# Designing an antibody Fv against a Streptomyces ANTAR domain protein

The binder covers a largely helical surface of an ANTAR domain-containing protein from Streptomyces. The patch is rich in alanine and other nonpolar residues, with exposed backbone groups and a few acidic side chains at its edges. All structures and outcomes described here are computed, and none rests on a binding measurement.

Target sequence: MAQPSHSAEPVDVGAGSDPGVELVQLRRAMRSRGTIDLARGVLMAAFALTPENAWTALVMTSQHTNIKLHRVAQQVVDSVGGVPLPQQVQKRLSAAVAHLASVDGEAGPERDGAAPR

Starting Fv: VH: QVQLQESGPGLVKPSETLSLTCTVSGGSISPILSSWIRQPPGKGLEWIGYINIWYFTLYNPSLKSRVTISVDTAKNQFSLNLNSVTAADTAVYYCARRGYNVSPSSGGGQGFDVWGQGTPVTVSS VL: DIVMTQSPLSLPVTPGEPASMSCRSSQSLLSSDGNSYLDWYLQKPGQSPQLLIYLASNRASGVSDRFSGSGSGTNFTLKISRVEAEDVGVYYCMQTFQRPQTFGPGTKVDIK

Backbone model:
């Protein structure tokens, strides 16, 4: 039986908090961290990035789209299941990857594949 | 279980364009790297390039000026075009898919875990 | 480009006995994440390559535990604990540390 992948880190919820609210907040925090880690793995596979560059690509994409990092990560993860990556996220993610390739001294990736007809 | 199958002409004339298609079955094309790899007769393997579902591409520098890789998600296919072929482009051409794991501590990608059967292409007058 | 070399280029084997082969890279394949980005593939006669080992030491799904990979940085070894007849073919290492990905020349394994 599979367990949720987000159970690894306890969250210090402070004294005096309602236990029910603390549990919900703890579960939300664990899910959020797990989603970002999943998205990093997807980007490492999809763009042949190092773990550091996959993190940086997510952050740059979040900054340039003004979409929260967790939501960008969720969109990346959802794309594995066939949900299209939003166009603005795809554009900025590709630009971030191209930037990271130029910093490393390799030719930057370019979006030059043919779109579906 | 995902399966890959190459298709295209087995004989191409010099200076023309080699066009191959890889059809994915048993699953959808994922954002994982969809790659072309070739093997000249009696020689080892050479990576040609890859594309993902978001149209990001990267090509082997030795081929970059002549190669285009594209994807058609509606048909569950990705394709290779290699322009201005010569006898040196005679090879068995494979499509392959790179796996991945979901934990950064284990690395992001796995090797090419699914391969097509390969399609021989001869460049000859 | 990272140049990959393999030795021996030809490896005659006897079924039931162990076998070992090596792969070297012209640059370290060790990433800051602690992994060495080196894969091993087997291409049996008349077949496409199949993945055996990824990230130097991880067996791919469905690969017999007779196969093991080891090494880090620039030196890597593939071992077969007990050779079987279906292990005949050419074994390639491949680096995925930097673009373009490059393969070694292969070690051809044949039954004596």
């Amino acid at each position: 039986m599979a367990q949720p992948s987000h159970s690894a880190e306890p969250v210090d919820v402070g004294a005096g908090s309602d236990p029910g609210v603390e549990l919900v907040q703890l579960r939300r925090a664990m899910r959020s961290r797990g989603t970002i880690d999943l998205a990093r793995g997807v980007l490492m596979a999809a763009f042949a990035l190092t773990p550091e560059n996959a993190w940086t690509a997510l952050v740059m994409t979040s900054q340039h789209t003004n979409i929260k990092l967790h939501r960008v990560a969720q969109q990346v993860v959802d794309s594995v299941g066939g949900v299209p990556l939003p166009q603005q996220v795809q554009k900025r993610l590709s630009a971030a990857v191209a930037h990271l390739a130029s910093v490393d001294g390799e030719a930057g990736p370019e979006r030059d594949g043919a779109a579906p007809r | 279980q995902v399966q890959l199958q190459e298709s295209g002409p087995g004989l191409v004339k010099p200076s023309e364009t080699l066009s191959l298609t890889c059809t994915v079955s048993g699953g959808s094309i994922s954002p994982i790297l969809s790659s072309w790899i070739r093997q000249p007769p009696g020689k080892g393997l050479e990576w040609i390039g890859y594309i993902n579902i978001w149209y990001f591409t990267l090509y082997n520098p030795s081929l970059k000026s002549r190669v285009t890789i594209s994807v058609d998600t509606a048909k569950n296919q990705f394709s290779l075009n290699l322009n201005s072929v010569t006898a040196a482009d005679t090879a068995v051409y494979y499509c392959a898919r790179r796996g991945y794991n979901v934990s950064p501590s284990s690395g992001g990608g796995q090797g090419f875990d699914v391969w097509g059967q390969g399609t021989p292409v001869t460049v000859s007058s | 480009d990272i140049v990959m070399t393999q030795s021996p280029l030809s490896l005659p084997v006897t079924p039931g006995e162990p076998a070992s082969m090596s792969c070297r890279s012209s640059q370290s394949l060790l990433s800051s994440d602690g992994n060495s980005y080196l894969d091993w593939y087997l291409q049996k006669p008349g077949q496409s390559p199949q993945l055996l080992i990824y990230l130097a030491s991880n067996r791919a799904s469905g690969v017999s535990d007779r196969f093991s990979g080891s090494g880090s940085g620039t030196n890597f070894t593939l071992k077969i604990s007990r050779v079987e007849a279906e292990d005949v073919g050419v074994y390639y290492c491949m680096q995925t540390f930097q673009r373009p990905q490059t393969f070694g020349p292969g070690t051809k394994v044949d039954i004596k």

Binder residues carry the prefix H: (heavy chain) or L: (light chain), and unprefixed residues belong to the target. Numbering runs sequentially along each chain and follows no antibody scheme. Each step applies script-chosen substitutions to the current lead, which at first is the starting Fv.

## Step 1

H:P31Q, H:L33F, H:Y55K and H:G107E together underperform the starting Fv in silico.

In that design, H:P31 and H:L33 of CDR-H1 rest on V80 and on A45 and A46, respectively. H:Y55 of CDR-H2 lies along the target's tail at A114 to P116, and H:G107 of CDR-H3 grazes M44. The variant cannot be placed reliably on the target, so its contacts are unknown. Added bulk and charge beside nonpolar residues may be responsible.

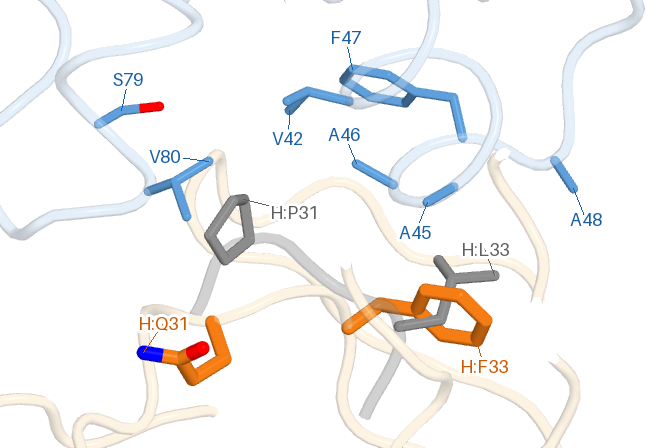
H:L33F and H:P31Q near A45, A46 and V80, with old side chains in gray, new ones in orange and target residues in blue. Each close-up shows one of several predicted models, with close polar atoms joined by dashes; the text counts only contacts that most of the models share.

## Step 2

With H:N52F, H:W54Q, H:G107M and L:R99H, the modelled interaction gets much weaker.

H:N52 of CDR-H2 had hydrogen-bonded to the A46 backbone, while H:W54 had covered F47, S79, L85 and Q90. L:R99 of CDR-L3 had bonded to the F47 backbone and formed a salt bridge with E106. No dependable binding mode emerges. Phenylalanine cannot replace the asparagine's hydrogen bond, and glutamine lacks tryptophan's broad nonpolar face, so either could contribute.

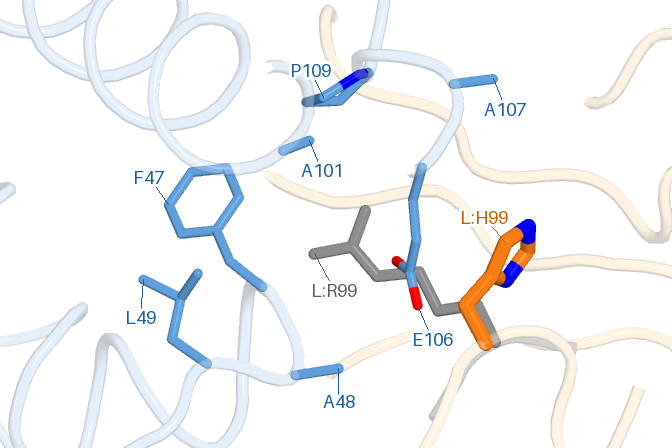
L:R99H with F47, A101 and E106 of the target.

## Step 3

The pair H:L33F and L:R99G scores below the current lead.

Glycine removes the side chain that reached F47 and E106, and phenylalanine again puts a ring where leucine fitted against A45 and A46. The variant's position is uncertain. Both designs containing H:L33F lose ground, which suggests limited room there but does not prove it.

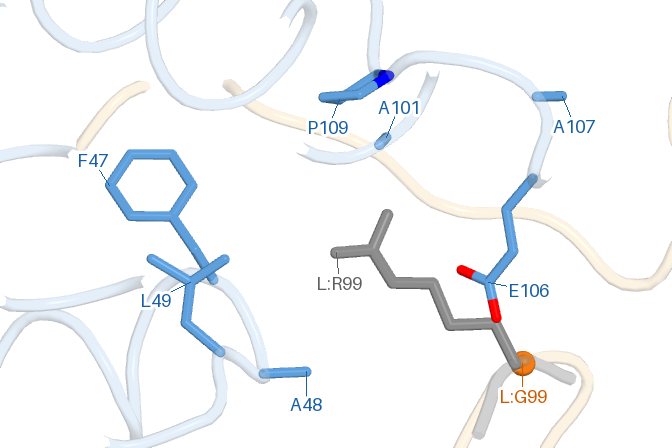
L:R99G with F47, A48 and E106 of the target.

## Step 4

H:N52D, H:Y100I, H:V102L and L:S32F are predicted to be strongly deleterious as a set.

Before the change, H:Y100 and H:V102 of CDR-H3 touch A45, V80 and L38, and L:S32 of CDR-L1 hydrogen-bonds to E52. Afterwards there is no trustworthy complex to inspect. Aspartate resembles asparagine in shape but cannot normally donate a hydrogen bond to a backbone carbonyl, which may matter at A46.

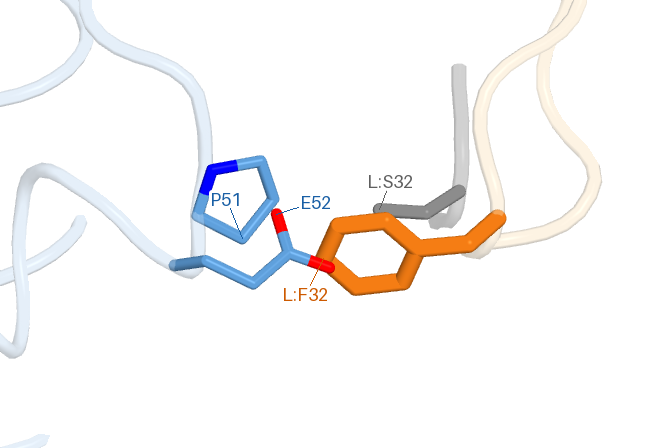
L:S32F beside P51 and E52.

## Step 5

The combination of H:N52S, H:Y59F, H:V102K and L:Y37D is heavily disfavored by the calculation.

H:Y59 had rested on D112 and H:V102 on L38, while L:Y37 of CDR-L1 had brushed M44 and P51. The variant finds no convincing placement. Two substitutions bring charge toward nonpolar side chains, and serine may be too short to stand in for H:N52.

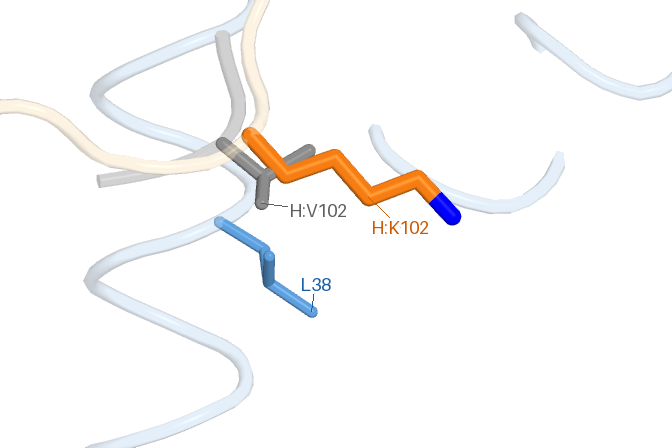
H:V102K beside L38.

## Step 6

A variant carrying H:N52M and L:Y37V scores far below the current lead.

Again the docking is unresolved. Methionine gives up the hydrogen bond to A46, and valine has less reach toward M44 and P51 than a tyrosine ring. Four different replacements of H:N52 have now accompanied large losses, pointing to a need for its short amide. The starting Fv remains the current lead.

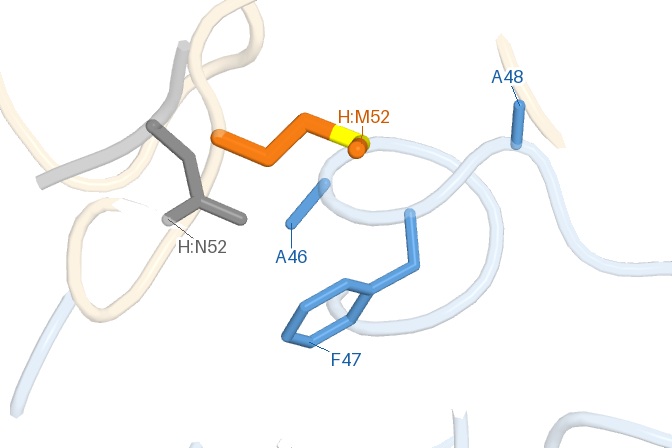
H:N52M near A46, F47 and A48.

## Step 7

With H:I53L and L:S31A, the modelled interaction gets much stronger, and this variant becomes the current lead.

H:I53 in CDR-H2 had no consistent target contact, whereas leucine lightly touches A46 and S79. In CDR-L1, L:S31 only grazed P51, but alanine sits against it, a methyl group being a natural partner for a proline ring.

Nearby, H:I32 and H:N52 gain packing on A46, and H:W54 reaches V42. Contacts of H:P31 with V80, H:L33 with A45 and H:F56 with P109 disappear. The gain may come from better seating around A46 and P51, though the two substitutions cannot be credited separately.

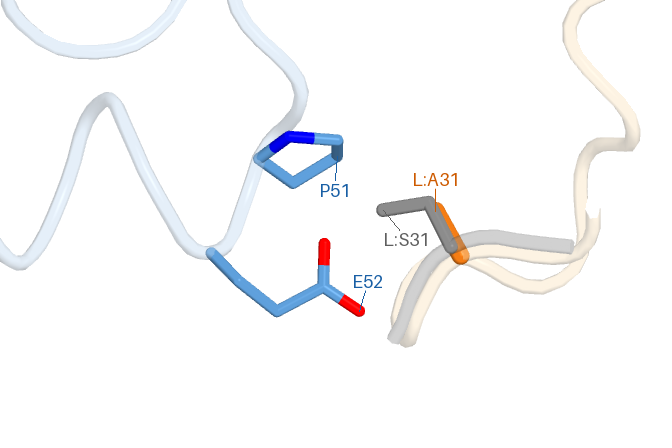
L:S31A beside P51 and E52.

## Step 8

H:I32L, H:F56I and L:S32D underperform the current lead in silico by a wide margin.

H:I32 had lain on A45 and A46, H:F56 on F47 and S94, and L:S32 against E52. The new arrangement is too uncertain to read. Plausible costs are the loss of an aromatic partner for F47 and repulsion between the new aspartate and E52.

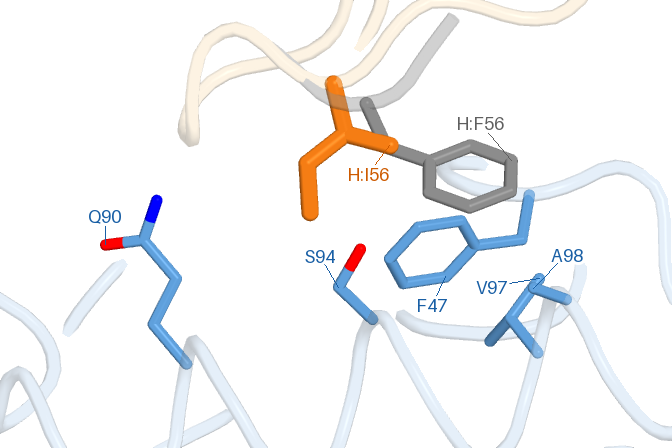
H:F56I near F47, S94 and V97.

## Step 9

H:R98L and H:G109P, both in CDR-H3, are predicted to be beneficial, and both are carried forward.

H:R98 had only skimmed A45, and neither new residue touches the target consistently, so direct contacts do not explain the result. The binder shifts: H:Y100 gains a hydrogen bond to the G41 backbone and H:V102 meets V80. Meanwhile H:W54 leaves V42, and H:Y55 and H:Y59 lose P116 and E110 in the tail. Removing a charge near a nonpolar surface, or restricting the loop with proline, may help indirectly.

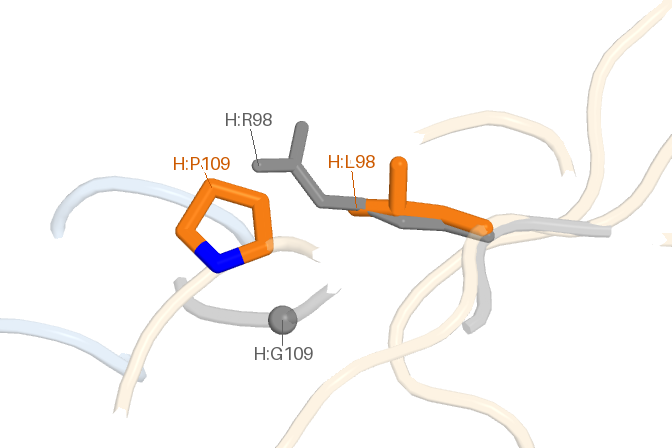
H:R98L and H:G109P, with no target residue close enough to be drawn.

## Step 10

The set H:P104G, H:G107L and L:R99H scores above the current lead and replaces it.

Position H:104 grazes L38 both before and after. H:G107 had no steady contact, but leucine now reaches L38 and G41, where the target's glycine leaves room for a side chain. L:R99 had touched A48 and bonded to the A107 backbone, and histidine instead rests on A101.

As the binder moves, H:Y50 transfers its hydrogen bond from the backbone of A46 to that of F47 and packs against F47, while H:L58 reaches A101. H:I32 loses V42 and H:L53 loses S79. The added nonpolar packing probably outweighs these losses. L:R99H also appeared in step 2, a reminder that a losing combination says little about any one member.

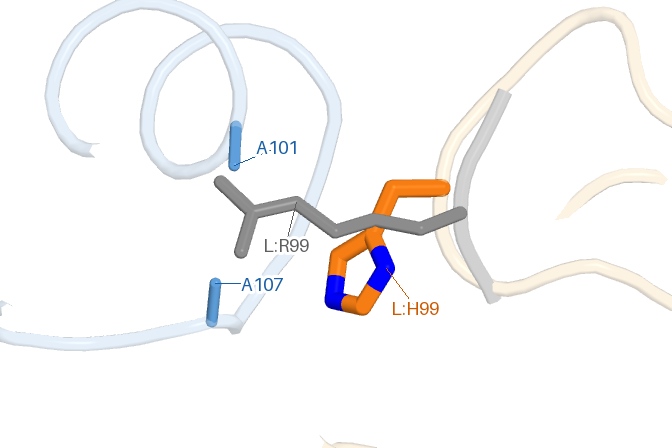
L:R99H near A101 and A107.

## Step 11

For H:N52Y with H:L58G, the prediction is strongly deleterious.

H:N52 had both bonded to and packed against A46, and H:L58 had covered A101. The variant has no reliable placement. Tyrosine is probably too large for the asparagine's niche, and glycine leaves no side chain to meet A101.

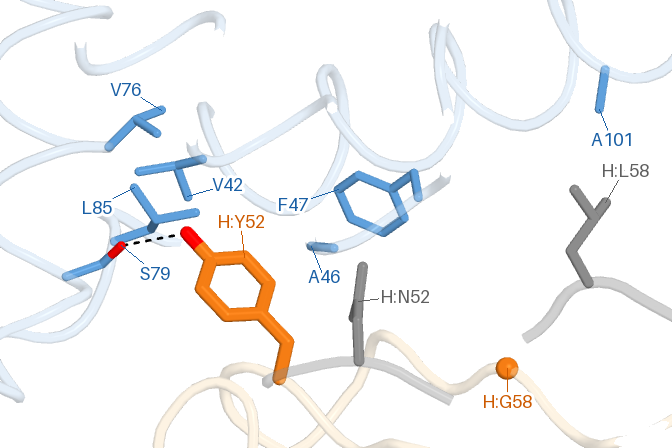
H:N52Y and H:L58G with A46, F47 and A101 of the target.

## Step 12

H:I32F, H:S34L, H:N101K and L:Y37F are favored by the calculation, giving a new current lead.

H:F32 keeps the isoleucine's contacts with A45 and A46 and extends to V80. L:F37 keeps M44 and P51 and adds T50, so the tyrosine hydroxyl appears unnecessary. Positions H:34 and H:101 have no steady target contact before or after.

The binder shifts, bringing H:L33 and H:L98 onto A48 and H:L107 onto V42, while H:P109 loses A45. Wider coverage of the nonpolar patch is a likely explanation, but no single substitution is isolated.

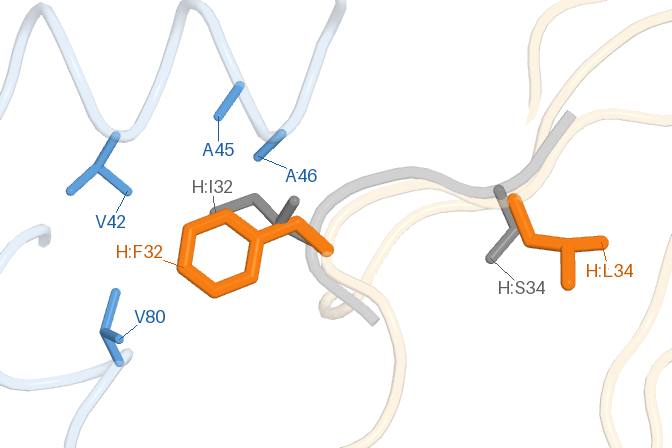
H:I32F and H:S34L near A45, A46 and V80.

## Step 13

After H:P109R, L:A31H, L:D33F and L:T96L, the modelled interaction is much weaker.

H:P109 had packed against M44, and arginine makes no consistent contact. The larger CDR-L1 residues both keep P51, with L:H31 adding E52 and L:F33 adding R40. Position L:96 still just brushes A48.

However, the binder moves, and packing is lost between H:N52 and A46, H:W54 and L43, and H:L98 and A48. New contacts at the rim seem a poor trade for those at the center.

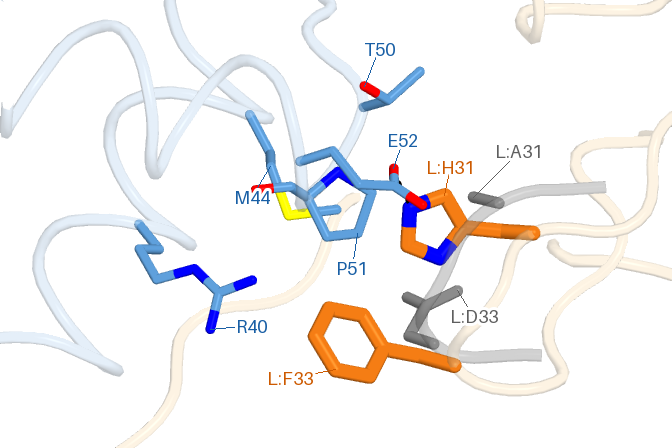
L:A31H and L:D33F near R40, P51 and E52.

## Step 14

Together, H:L53R, H:F56Y, H:L98I and H:S105V score well below the current lead.

H:R53 loses the leucine's light touch on A46. H:Y56 keeps F47 and V97 but drops S94 and A98, and H:I98 keeps A45 but drops A48. H:V105 loses the serine's faint contacts with G34, D37 and L38.

In the shifted complex, H:L33 gains a backbone hydrogen bond to A45, H:Y100 meets G41, and H:Y50 trades packing on F47 for A48. H:W54 loses V42 and L43. The fit around the CDR-H2 aromatics appears easily disturbed.

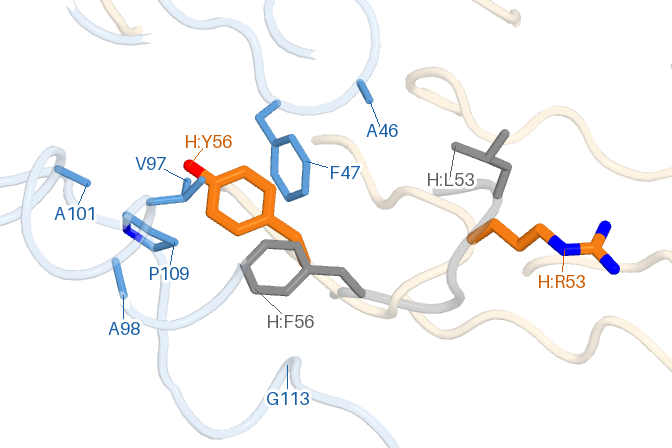
H:F56Y and H:L53R near A46, F47, V97 and A98.

## Step 15

The calculation strongly disfavors the combination H:L58K, H:S105G and H:L107M.

H:K58 exchanges packing on A101 for a salt bridge with E106. H:M107 lies on D37 and L38, whereas leucine lay on G41 and V42, and H:G105 has no steady contact.

The binder slides so that H:P31 meets S79 and V80 and the H:L33 backbone bonds to A45. H:F32 loses A46, H:L33 loses F47, and H:Y50 loses its bond to the F47 backbone. The salt bridge apparently cannot compensate for a looser hold on A46 and F47.

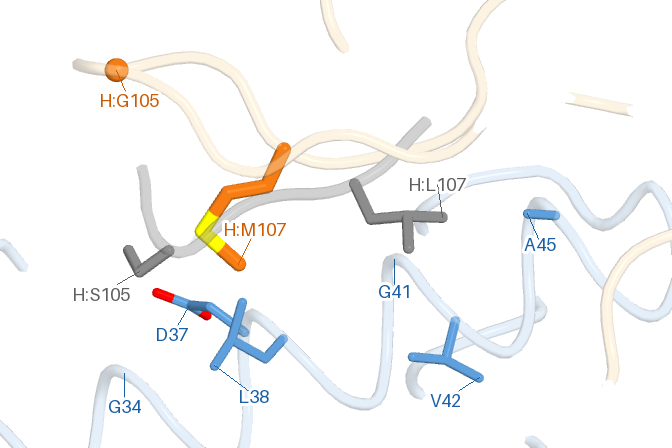
H:L107M and H:S105G near D37, L38, G41 and V42.

## Step 16

H:F32L with L:S32A is predicted to be neutral, and the current lead is retained.

Leucine keeps V80 but lets go of A45 and A46. Alanine preserves the backbone hydrogen bond to E52 while losing the side-chain one. The binder shifts and H:W54 loses V42. The unchanged result suggests these contacts are dispensable, although opposing effects could cancel.

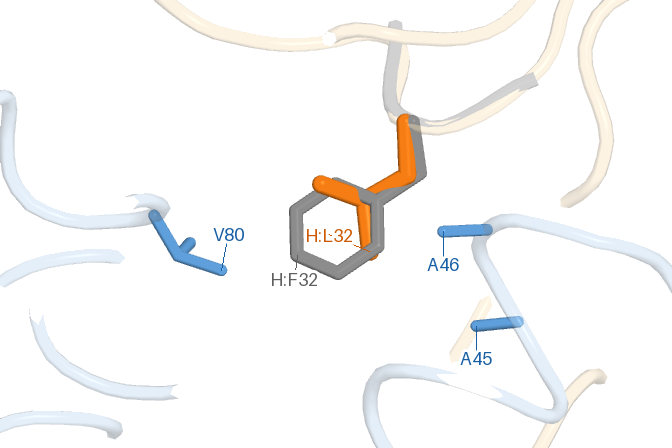
H:F32L near A45, A46 and V80.

## The final design

The best design is the one from step 12. It far outperforms the starting Fv in silico, and its interface is predicted with confidence. It carries H:I32F, H:S34L, H:I53L, H:R98L, H:N101K, H:P104G, H:G107L, H:G109P, L:S31A, L:Y37F and L:R99H.

Final Fv: VH: QVQLQESGPGLVKPSETLSLTCTVSGGSISPFLLSWIRQPPGKGLEWIGYINLWYFTLYNPSLKSRVTISVDTAKNQFSLNLNSVTAADTAVYYCARLGYKVSGSSLGPQGFDVWGQGTPVTVSS VL: DIVMTQSPLSLPVTPGEPASMSCRSSQSLLASDGNSFLDWYLQKPGQSPQLLIYLASNRASGVSDRFSGSGSGTNFTLKISRVEAEDVGVYYCMQTFQHPQTFGPGTKVDIK

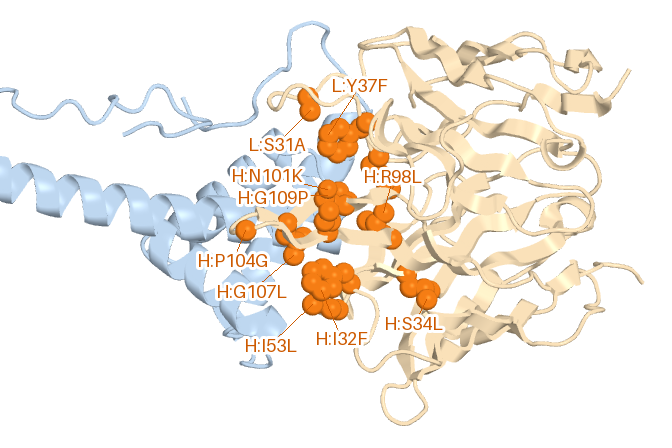
The whole final complex, with the target in pale blue, the binder in pale orange and side chains that differ from the start as orange spheres.

## What this target wants from a binder

The predictions favor close nonpolar coverage of G41 to A48, anchored by hydrogen bonds to the target backbone. CDR-H2 carries the center. H:N52 bonds to A46 and H:Y50 to F47. H:W54 spans V42, L43, A46, F47, L85 and L93 and bonds to S79 and Q90, while H:F56 covers F47, S94, V97 and A98. These positions appear to need a short amide at H:52 and aromatic rings around it.

Around this core, the favored design places leucine at H:33, H:58, H:98 and H:107, proline at H:109 against M44, and phenylalanine or leucine at H:32 against V80. In the light chain, a small L:A31 and an aromatic L:F37 suit P51 and its surroundings, L:S32 bonds to E52, and L:Q98 and L:H99 meet D104 and A101.

The predictions argue against replacing H:N52, changing the CDR-H2 aromatics, putting charge on the nonpolar patch, or gaining rim contacts at the expense of A46 to A48. Because every substitution was tested in combination, these position-level preferences remain inferences.